A tyrosine flanked by arginines stands out on one helix of the target, a bacterial transposase IS66 central domain-containing protein. The binder is an 83-residue minibinder built from two helices.

Target sequence: MFCNCILHGRRMFVEVVDDFPDQCRFVVESVRDVYRVDAQAKEQKLSDAARLALHQEQSRPVIDRLHTWMKEQFEQRKVEPNSGLGQAITYMLKRWEPLTRFLEVPGAPLDNNICEQALKMAVLHRKNSMSYKTLNGARVGDIYMSLIHTCELNRVNPFEYLLALQEHSQDVGKDPTRWLPWNYTEVLASADTG

Starting binder: SEEMREQLKAAAELVGFLVAANKAELAELKKFHESVEFLMKEAGMSEESSAEIRAEMRKQLAEQKSELSASQALYDFLLEMLQ

This is the structural model for those sequences.
Amino acid sequence: MFCNCILHGRRMFVEVVDDFPDQCRFVVESVRDVYRVDAQAKEQKLSDAARLALHQEQSRPVIDRLHTWMKEQFEQRKVEPNSGLGQAITYMLKRWEPLTRFLEVPGAPLDNNICEQALKMAVLHRKNSMSYKTLNGARVGDIYMSLIHTCELNRVNPFEYLLALQEHSQDVGKDPTRWLPWNYTEVLASADTG
Amino acid sequence: SEEMREQLKAAAELVGFLVAANKAELAELKKFHESVEFLMKEAGMSEESSAEIRAEMRKQLAEQKSELSASQALYDFLLEMLQ
């Protein structure tokens, strides 16, 4: 019950999962920006012609960048085609003409079905392992390996040691020199007089 | 010993970077979820699809908060060891 941080540390060290948090964010934010433009057009009650002009000015650069980016993900092998994100990209590329009709035809609506498909793939298949792919993910692994190695060099079970420190954190804080890998069992023996 | 204290100090510094990274990831996840919520509303998604996505978003948020909590607890513990 009191080993939650050790279990999380072992998962962070051992689990390397393929996920696409940056890619999912880019897709969702690109679509969001287009929908923001359309929400602005609705709020300002723009005519169909004025709405088209607004989208051509503000949404077309976003759509062009998204189009190029999606092709690059496959071309540079950054996304596997059979992944959830890869399937969403393929779906959008196959339907690019209806997706972009709002940039050509006054009054043409945004394609909400394409938005729903993109969200489902980007959200439901996103793996939440960002700590290993963040700035410090590799350094975290080094920290846990160093702590485990130190315990092993002293012939101490690292799981039991870290658990003992967590369970007795107040006593550890009062006198940490008594809670080293080679002497902490002496303190446990004293406290465990039952 | 002085050697163990230096190792603990180095570990605390690196776990501190982990805490900062987890805080940044939590903030970024929240921003991602805000964009998803906006799109679900603007696209008029069905209640069934929206509920499924919100359930996954809650799961993702809980997992990231758990990661932050675990790293924070380890960091606080290491700082206590160094006092």

That tyrosine is target Y35, and binder F38, L39, E42 and A43 gather around it at the end of helix 1. Binder helix 2 runs back across target L119, V123 and L124. All structures and shifts in binding here come from computation, with nothing measured. Each round mutates the parent sequence, meaning the best design up to that point.

## Round 1: Glutamates on both helices

E28->I/E80->K replaces binder E28, salt-bridged from helix 1 to target R25, and E80, which has no steady partner on helix 2. The variant scores below the parent sequence and is dropped. It cannot be placed reliably on the target, so blaming the missing bridge is only an inference.

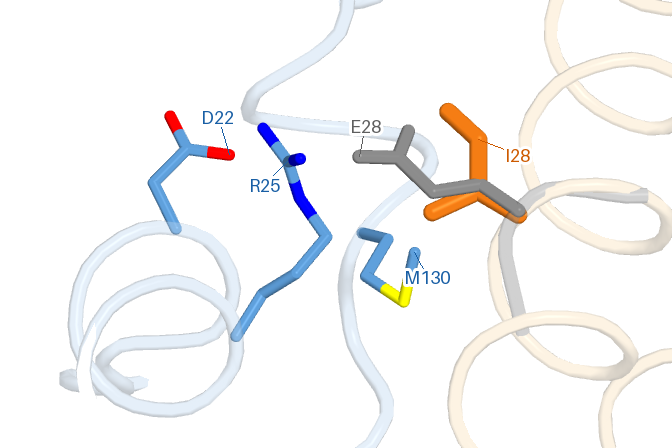
E28->I overlaid on the earlier pose near target D22, R25 and M130, with the old side chain gray, the new one orange and target residues blue. Here and below, any dashes link polar atoms that lie close in one sampled model; the text counts only contacts that most of the models share.

## Round 2: A leucine isomer

L29->I alters a helix 1 residue that grazes target R126. Predicted affinity is essentially unchanged, and leucine stays. The pose shifts and the isoleucine brushes target R126 and N128, contacts probably too marginal for branching to matter.

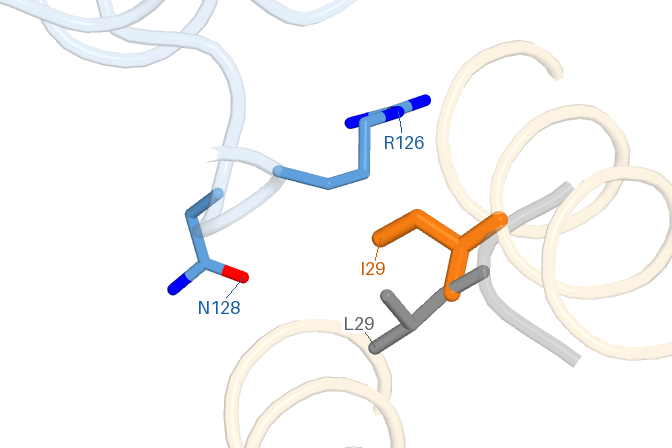
L29->I beside target R126 and N128.

## Round 3: Along helix 1

In L8->I/L18->Y/S35->N, neither leucine has a stable target contact, while the serine hydrogen-bonds to target R32. The combination outperforms the parent sequence in silico and replaces it. In a shifted pose, binder Y18 meets target N136, binder N35 rests against R32, and I8 remains free. Binder F77 also reaches target P176. Added packing may explain the gain, but no single mutation can be credited.

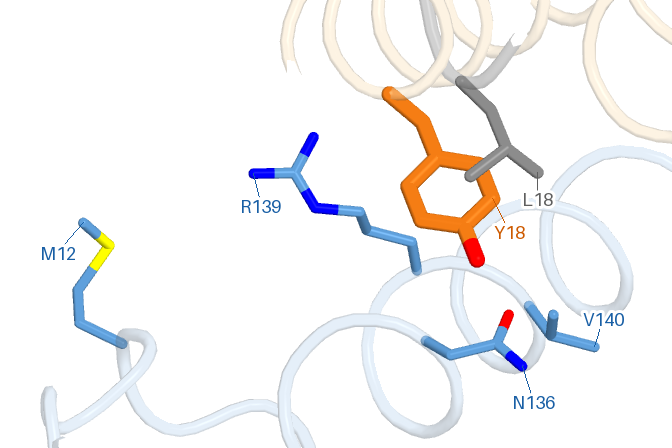
L18->Y among target M12, N136, R139 and V140.

## Round 4: Exchanging polar and nonpolar

M4->D/F17->Q/E25->L also falls on helix 1, where M4 lies against target W182, F17 has no regular partner and E25 skims target Y132. Predicted affinity falls, and the mutations are discarded. The binder moves, none of the new residues holds a contact, and its F77 leaves target P176. Aspartate is plausibly a poor substitute for methionine against a tryptophan ring.

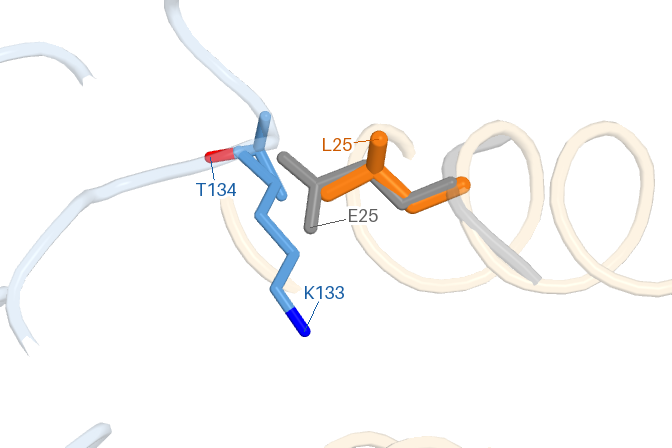
E25->L near target K133 and T134, with the old binder superposed on the new pose.

## Round 5: A charge reversal

E67->K acts on a helix 2 glutamate with no lasting target contact. This variant scores above the parent sequence and is carried forward. The lysine only brushes target N128, S129, Q166 and S169, but the pose changes: binder Q7 hydrogen-bonds to the target L153 backbone, while binder A11 and L14 settle on target P181 and Y161. The benefit seems to lie in this reseating.

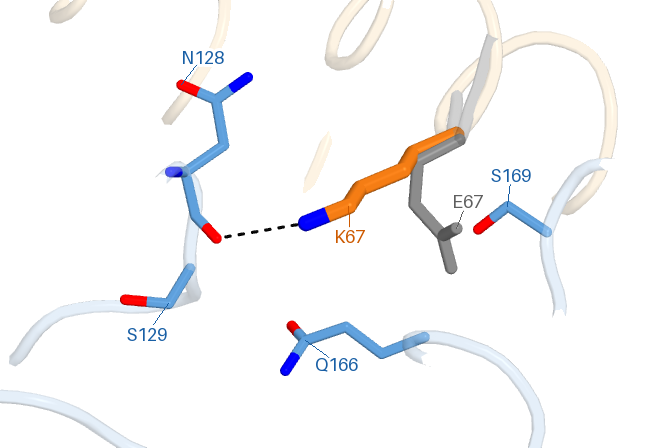
E67->K near target N128, S129, Q166 and S169, with the old binder superposed on the new pose.

## Round 6: An aromatic at 28

E28->Y changes only the binder glutamate that pairs with target R25 and now also touches K133. Predicted affinity falls sharply, so E28 stays. The tyrosine lies against R25 without a salt bridge, and binder Q7, V36 and I53 lose contacts elsewhere. Consistent with round 1, the negative charge appears to hold the helix in register.

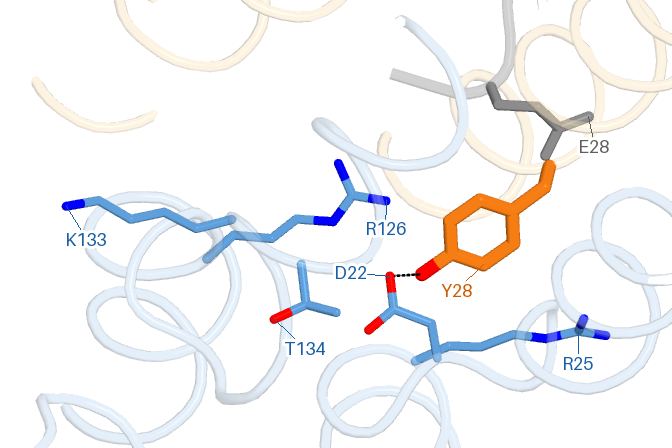
E28->Y with target D22, R25, R126, K133 and T134.

## Round 7: Positions 28, 32 and 63

E28->K/F32->H/E63->L takes in the same glutamate, its neighbor F32, nestled among target C24, R25, V28, A122, V123 and R126, and helix 2's E63, which grazes target N128. The result scores far below the parent sequence and is set aside. In a shifted pose, binder K28 faces the like charge of R25, and H32 retains only R25 and V28. Repulsion and a poorly filled hydrophobic pocket probably both contribute.

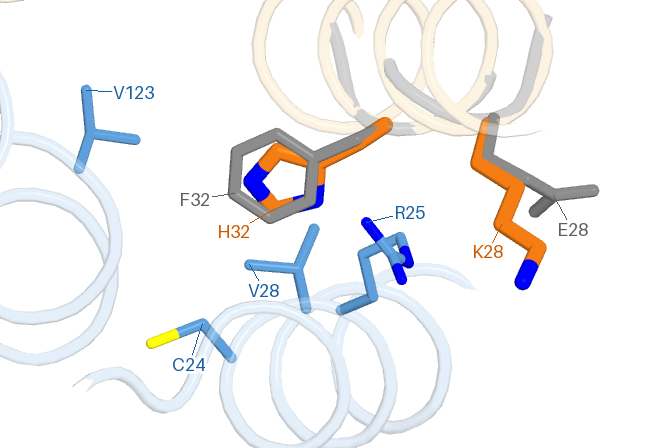
F32->H and E28->K against target C24, R25, V28 and V123, with the old binder superposed on the new pose.

## Round 8: Rings at 39 and 43

L39->Y/A43->H changes a leucine enclosed by target V31, R32, Y35, C115 and L119, and an alanine that touches Y35, N112 and C115, with a backbone hydrogen bond to N112. In silico the pair underperforms badly and is not kept. Binder Y39 holds only L119, H43 loses N112, and the binder's E28 salt bridge breaks. The rings are likely too bulky for this snug site.

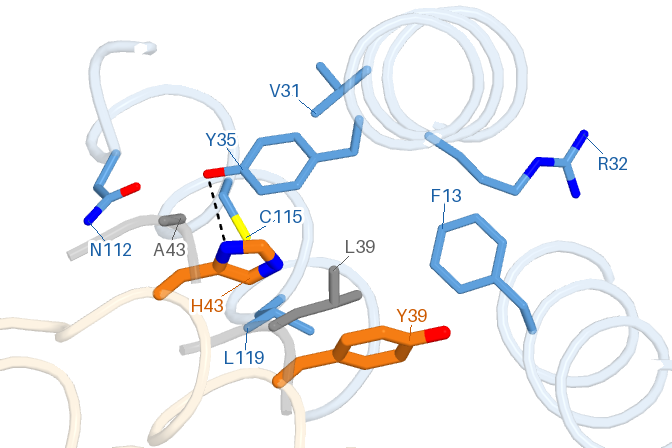
L39->Y and A43->H amid target F13, V31, R32, Y35, N112, C115 and L119.

## Round 9: A smaller residue at 77

F77->V trims a helix 2 side chain resting on target T177 and L180. Predicted affinity rises, and valine joins the parent sequence. It sits on target P176 and T177, while binder M81 takes over L180. A compact hydrophobe apparently lets this end of the helix fit more closely.

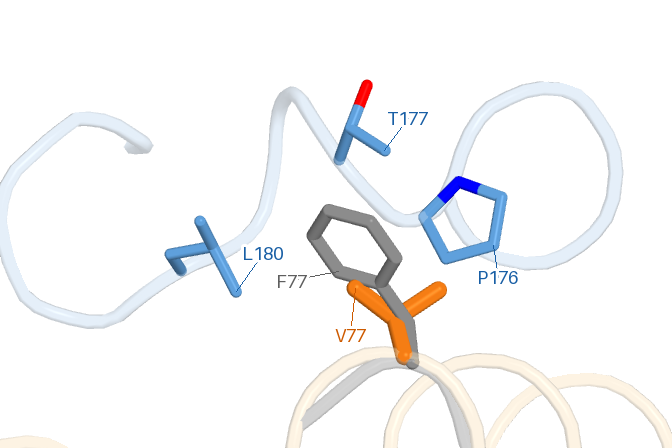
F77->V beside target P176, T177 and L180.

## Round 10: Positions 28, 29 and 56

Before E28->Q/L29->Y/E56->I, binder E28 pairs with target R25, L29 leans on target R126, and E56 of helix 2 covers target V123 and L124. The variant lands far below the parent sequence in score and is rejected. No dependable pose emerges to explain this, though losing the charge at 28 is again a suspect.

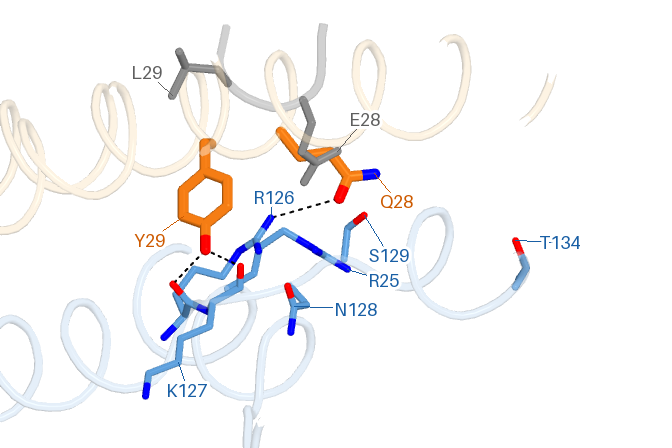
L29->Y and E28->Q with target R25, R126, K127, N128, S129 and T134.

## Round 11: A threonine at 20

A20->T enlarges a helix 1 alanine in glancing contact with target L135. The two versions score about level, and alanine is retained. The threonine finds no steady partner, suggesting that this position is peripheral.

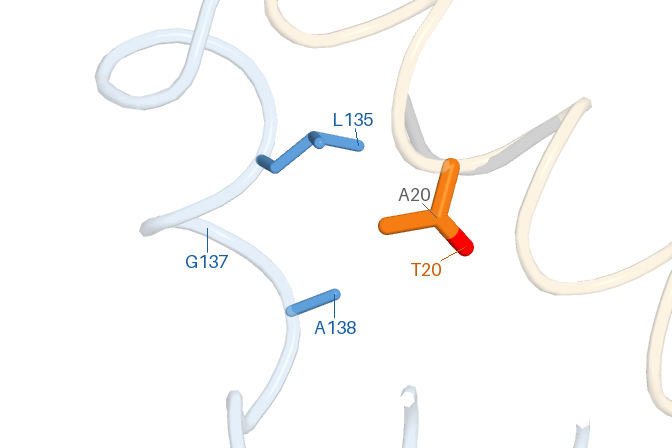
A20->T near target L135, G137 and A138.

## Round 12: Larger hydrophobes

L14->F/V36->M/V77->F spans both helices. Binder L14 sits among target L147, T150, P158, Y161 and L162, binder V36 on target V28, L119 and V123, and binder V77 on target P176 and T177. There is a steep fall in predicted affinity, and the parent sequence stands. F14 loses T150, M36 keeps the same partners, and F77 returns to T177 and L180. Binder S49 and Q60 also lose hydrogen bonds. Undoing round 9 probably costs something, and extra bulk at 14 or 36 may add to it.

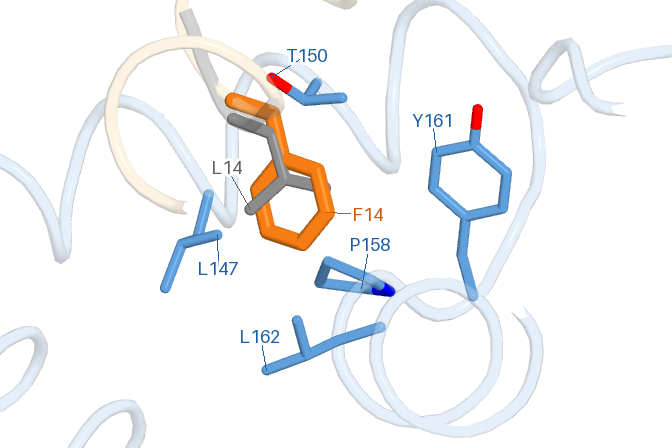
L14->F among target L147, T150, P158, Y161 and L162.

## Round 13: Leucine and arginines

Next comes Y18->L/N35->R/K67->R. Binder Y18 now contacts target M130, L162, L165 and Q166, hydrogen-bonding to the Q166 backbone. Binder N35 touches target R32, and binder K67 skims target N128, Q166 and S169. The set underperforms in silico and is left behind. L18 gives up M130 and the hydrogen bond, R35 moves to target V28, and R67 lies along Q166 and S169. An arginine near target R32 may be electrostatically unfavorable, though it is not tested alone.

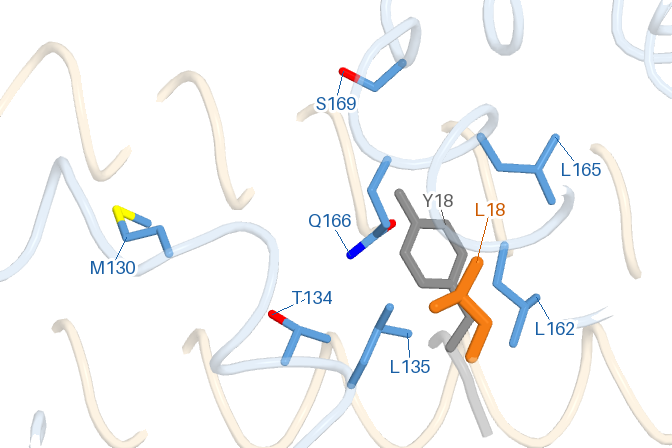
Y18->L with target M130, T134, L135, L162, L165, Q166 and S169.

## Round 14: Positions 39 and 60

L39->Y/Q60->D revisits the leucine beside target Y35 and C115, along with a helix 2 glutamine hydrogen-bonded to the target backbone at V123 and R126 and, through its own backbone, to N128. Predicted affinity falls, so neither is adopted. Binder Y39 touches target V28, V31, R32 and L119 but loses Y35 and C115, and D60 trades the hydrogen bonds for a salt bridge to target K127. New charge pairs seemingly cannot make up for the lost fit.

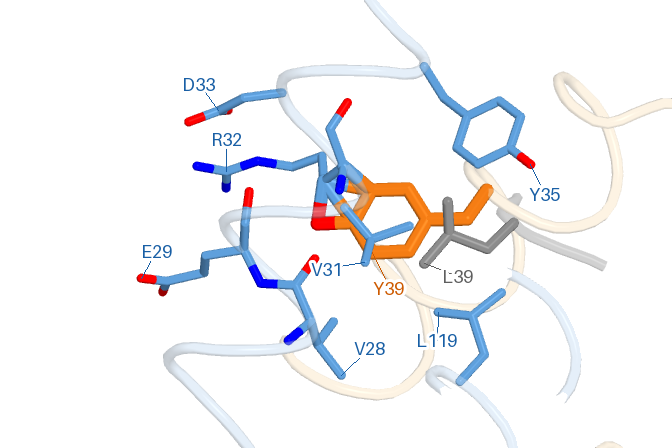
L39->Y amid target V28, E29, V31, R32, D33, Y35 and L119.

## Round 15: Both ends of helix 1

I8->H/E42->R/A43->M involves binder I8 on target W182, binder E42 on target Y35, and binder A43 against target Y35, N112 and C115. It ties, roughly, with the parent sequence in silico and is not taken up. These contacts persist, with R42 adding target A39 and M43 adding target E116. Losses at binder L39, I53 and Q64 may cancel the gains.

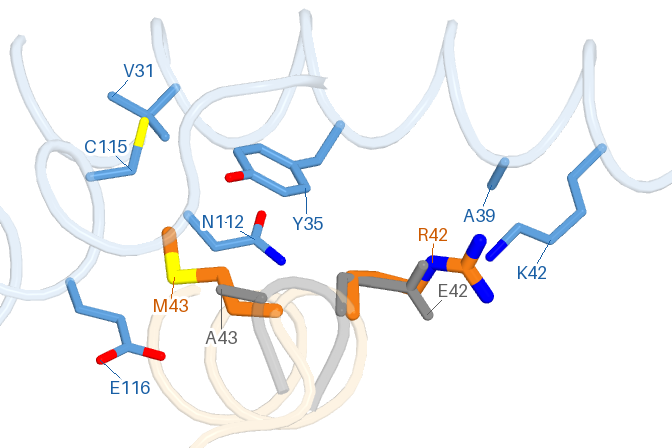
A43->M and E42->R with target V31, Y35, A39, K42, N112, C115 and E116.

## Round 16: Smaller residues at 18 and 70

Y18->L/A70->G replaces the tyrosine lying on target M130, L162, L165 and Q166, and a helix 2 alanine against target V172. The variant scores above the parent sequence and succeeds it. L18 keeps L162, L165 and Q166, while G70 lightly touches target S169, V172 and G173. Binder M4, Q7 and F17 gain packing on target W182, N154 and D142, respectively. Smaller residues may let the helices settle, but the effects are not separated, and Y18->L also appears in the unsuccessful round 13.

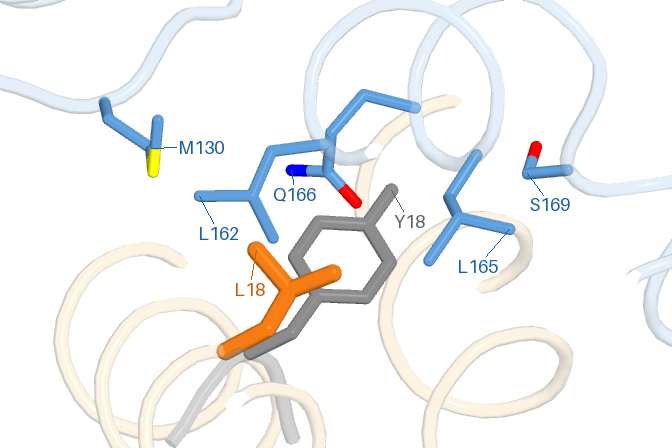
Y18->L beside target M130, L162, L165, Q166 and S169.

## What the target wants

The round 16 design is the best overall and scores far above the start, carrying L8->I/S35->N/E67->K/A70->G/F77->V.

Final binder: SEEMREQIKAAAELVGFLVAANKAELAELKKFHENVEFLMKEAGMSEESSAEIRAEMRKQLAEQKSKLSGSQALYDVLLEMLQ

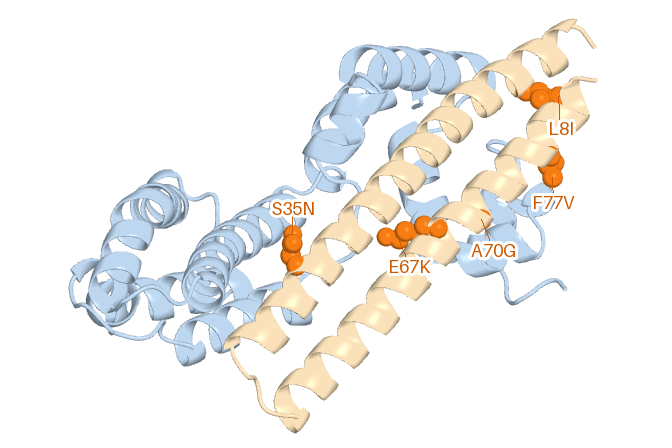
The final complex, with the target pale blue, the binder pale orange and side chains that differ from the start as orange spheres.

On binder helix 1, the predictions most clearly favor a glutamate at 28, opposite target R25. Combined mutations also point to phenylalanine at 32 between target V28 and V123, leucine at 39 beside target Y35, and modest aliphatic residues at 14 and 36. A neutral polar residue at 35 appears to suit target R32, as does methionine at 4 for target W182.

On helix 2, they favor lysine over glutamate at 67 and valine over phenylalanine at 77, against target P176 and T177. With less certainty, they support a glutamine at 60 to hydrogen-bond to the target backbone, and glycine at 70 together with leucine at 18.

The changes to avoid are those that accompany lower predicted affinity: removing or reversing the charge at 28, putting a polar ring at 32, and crowding the packed positions 14, 36 and 39 with larger side chains.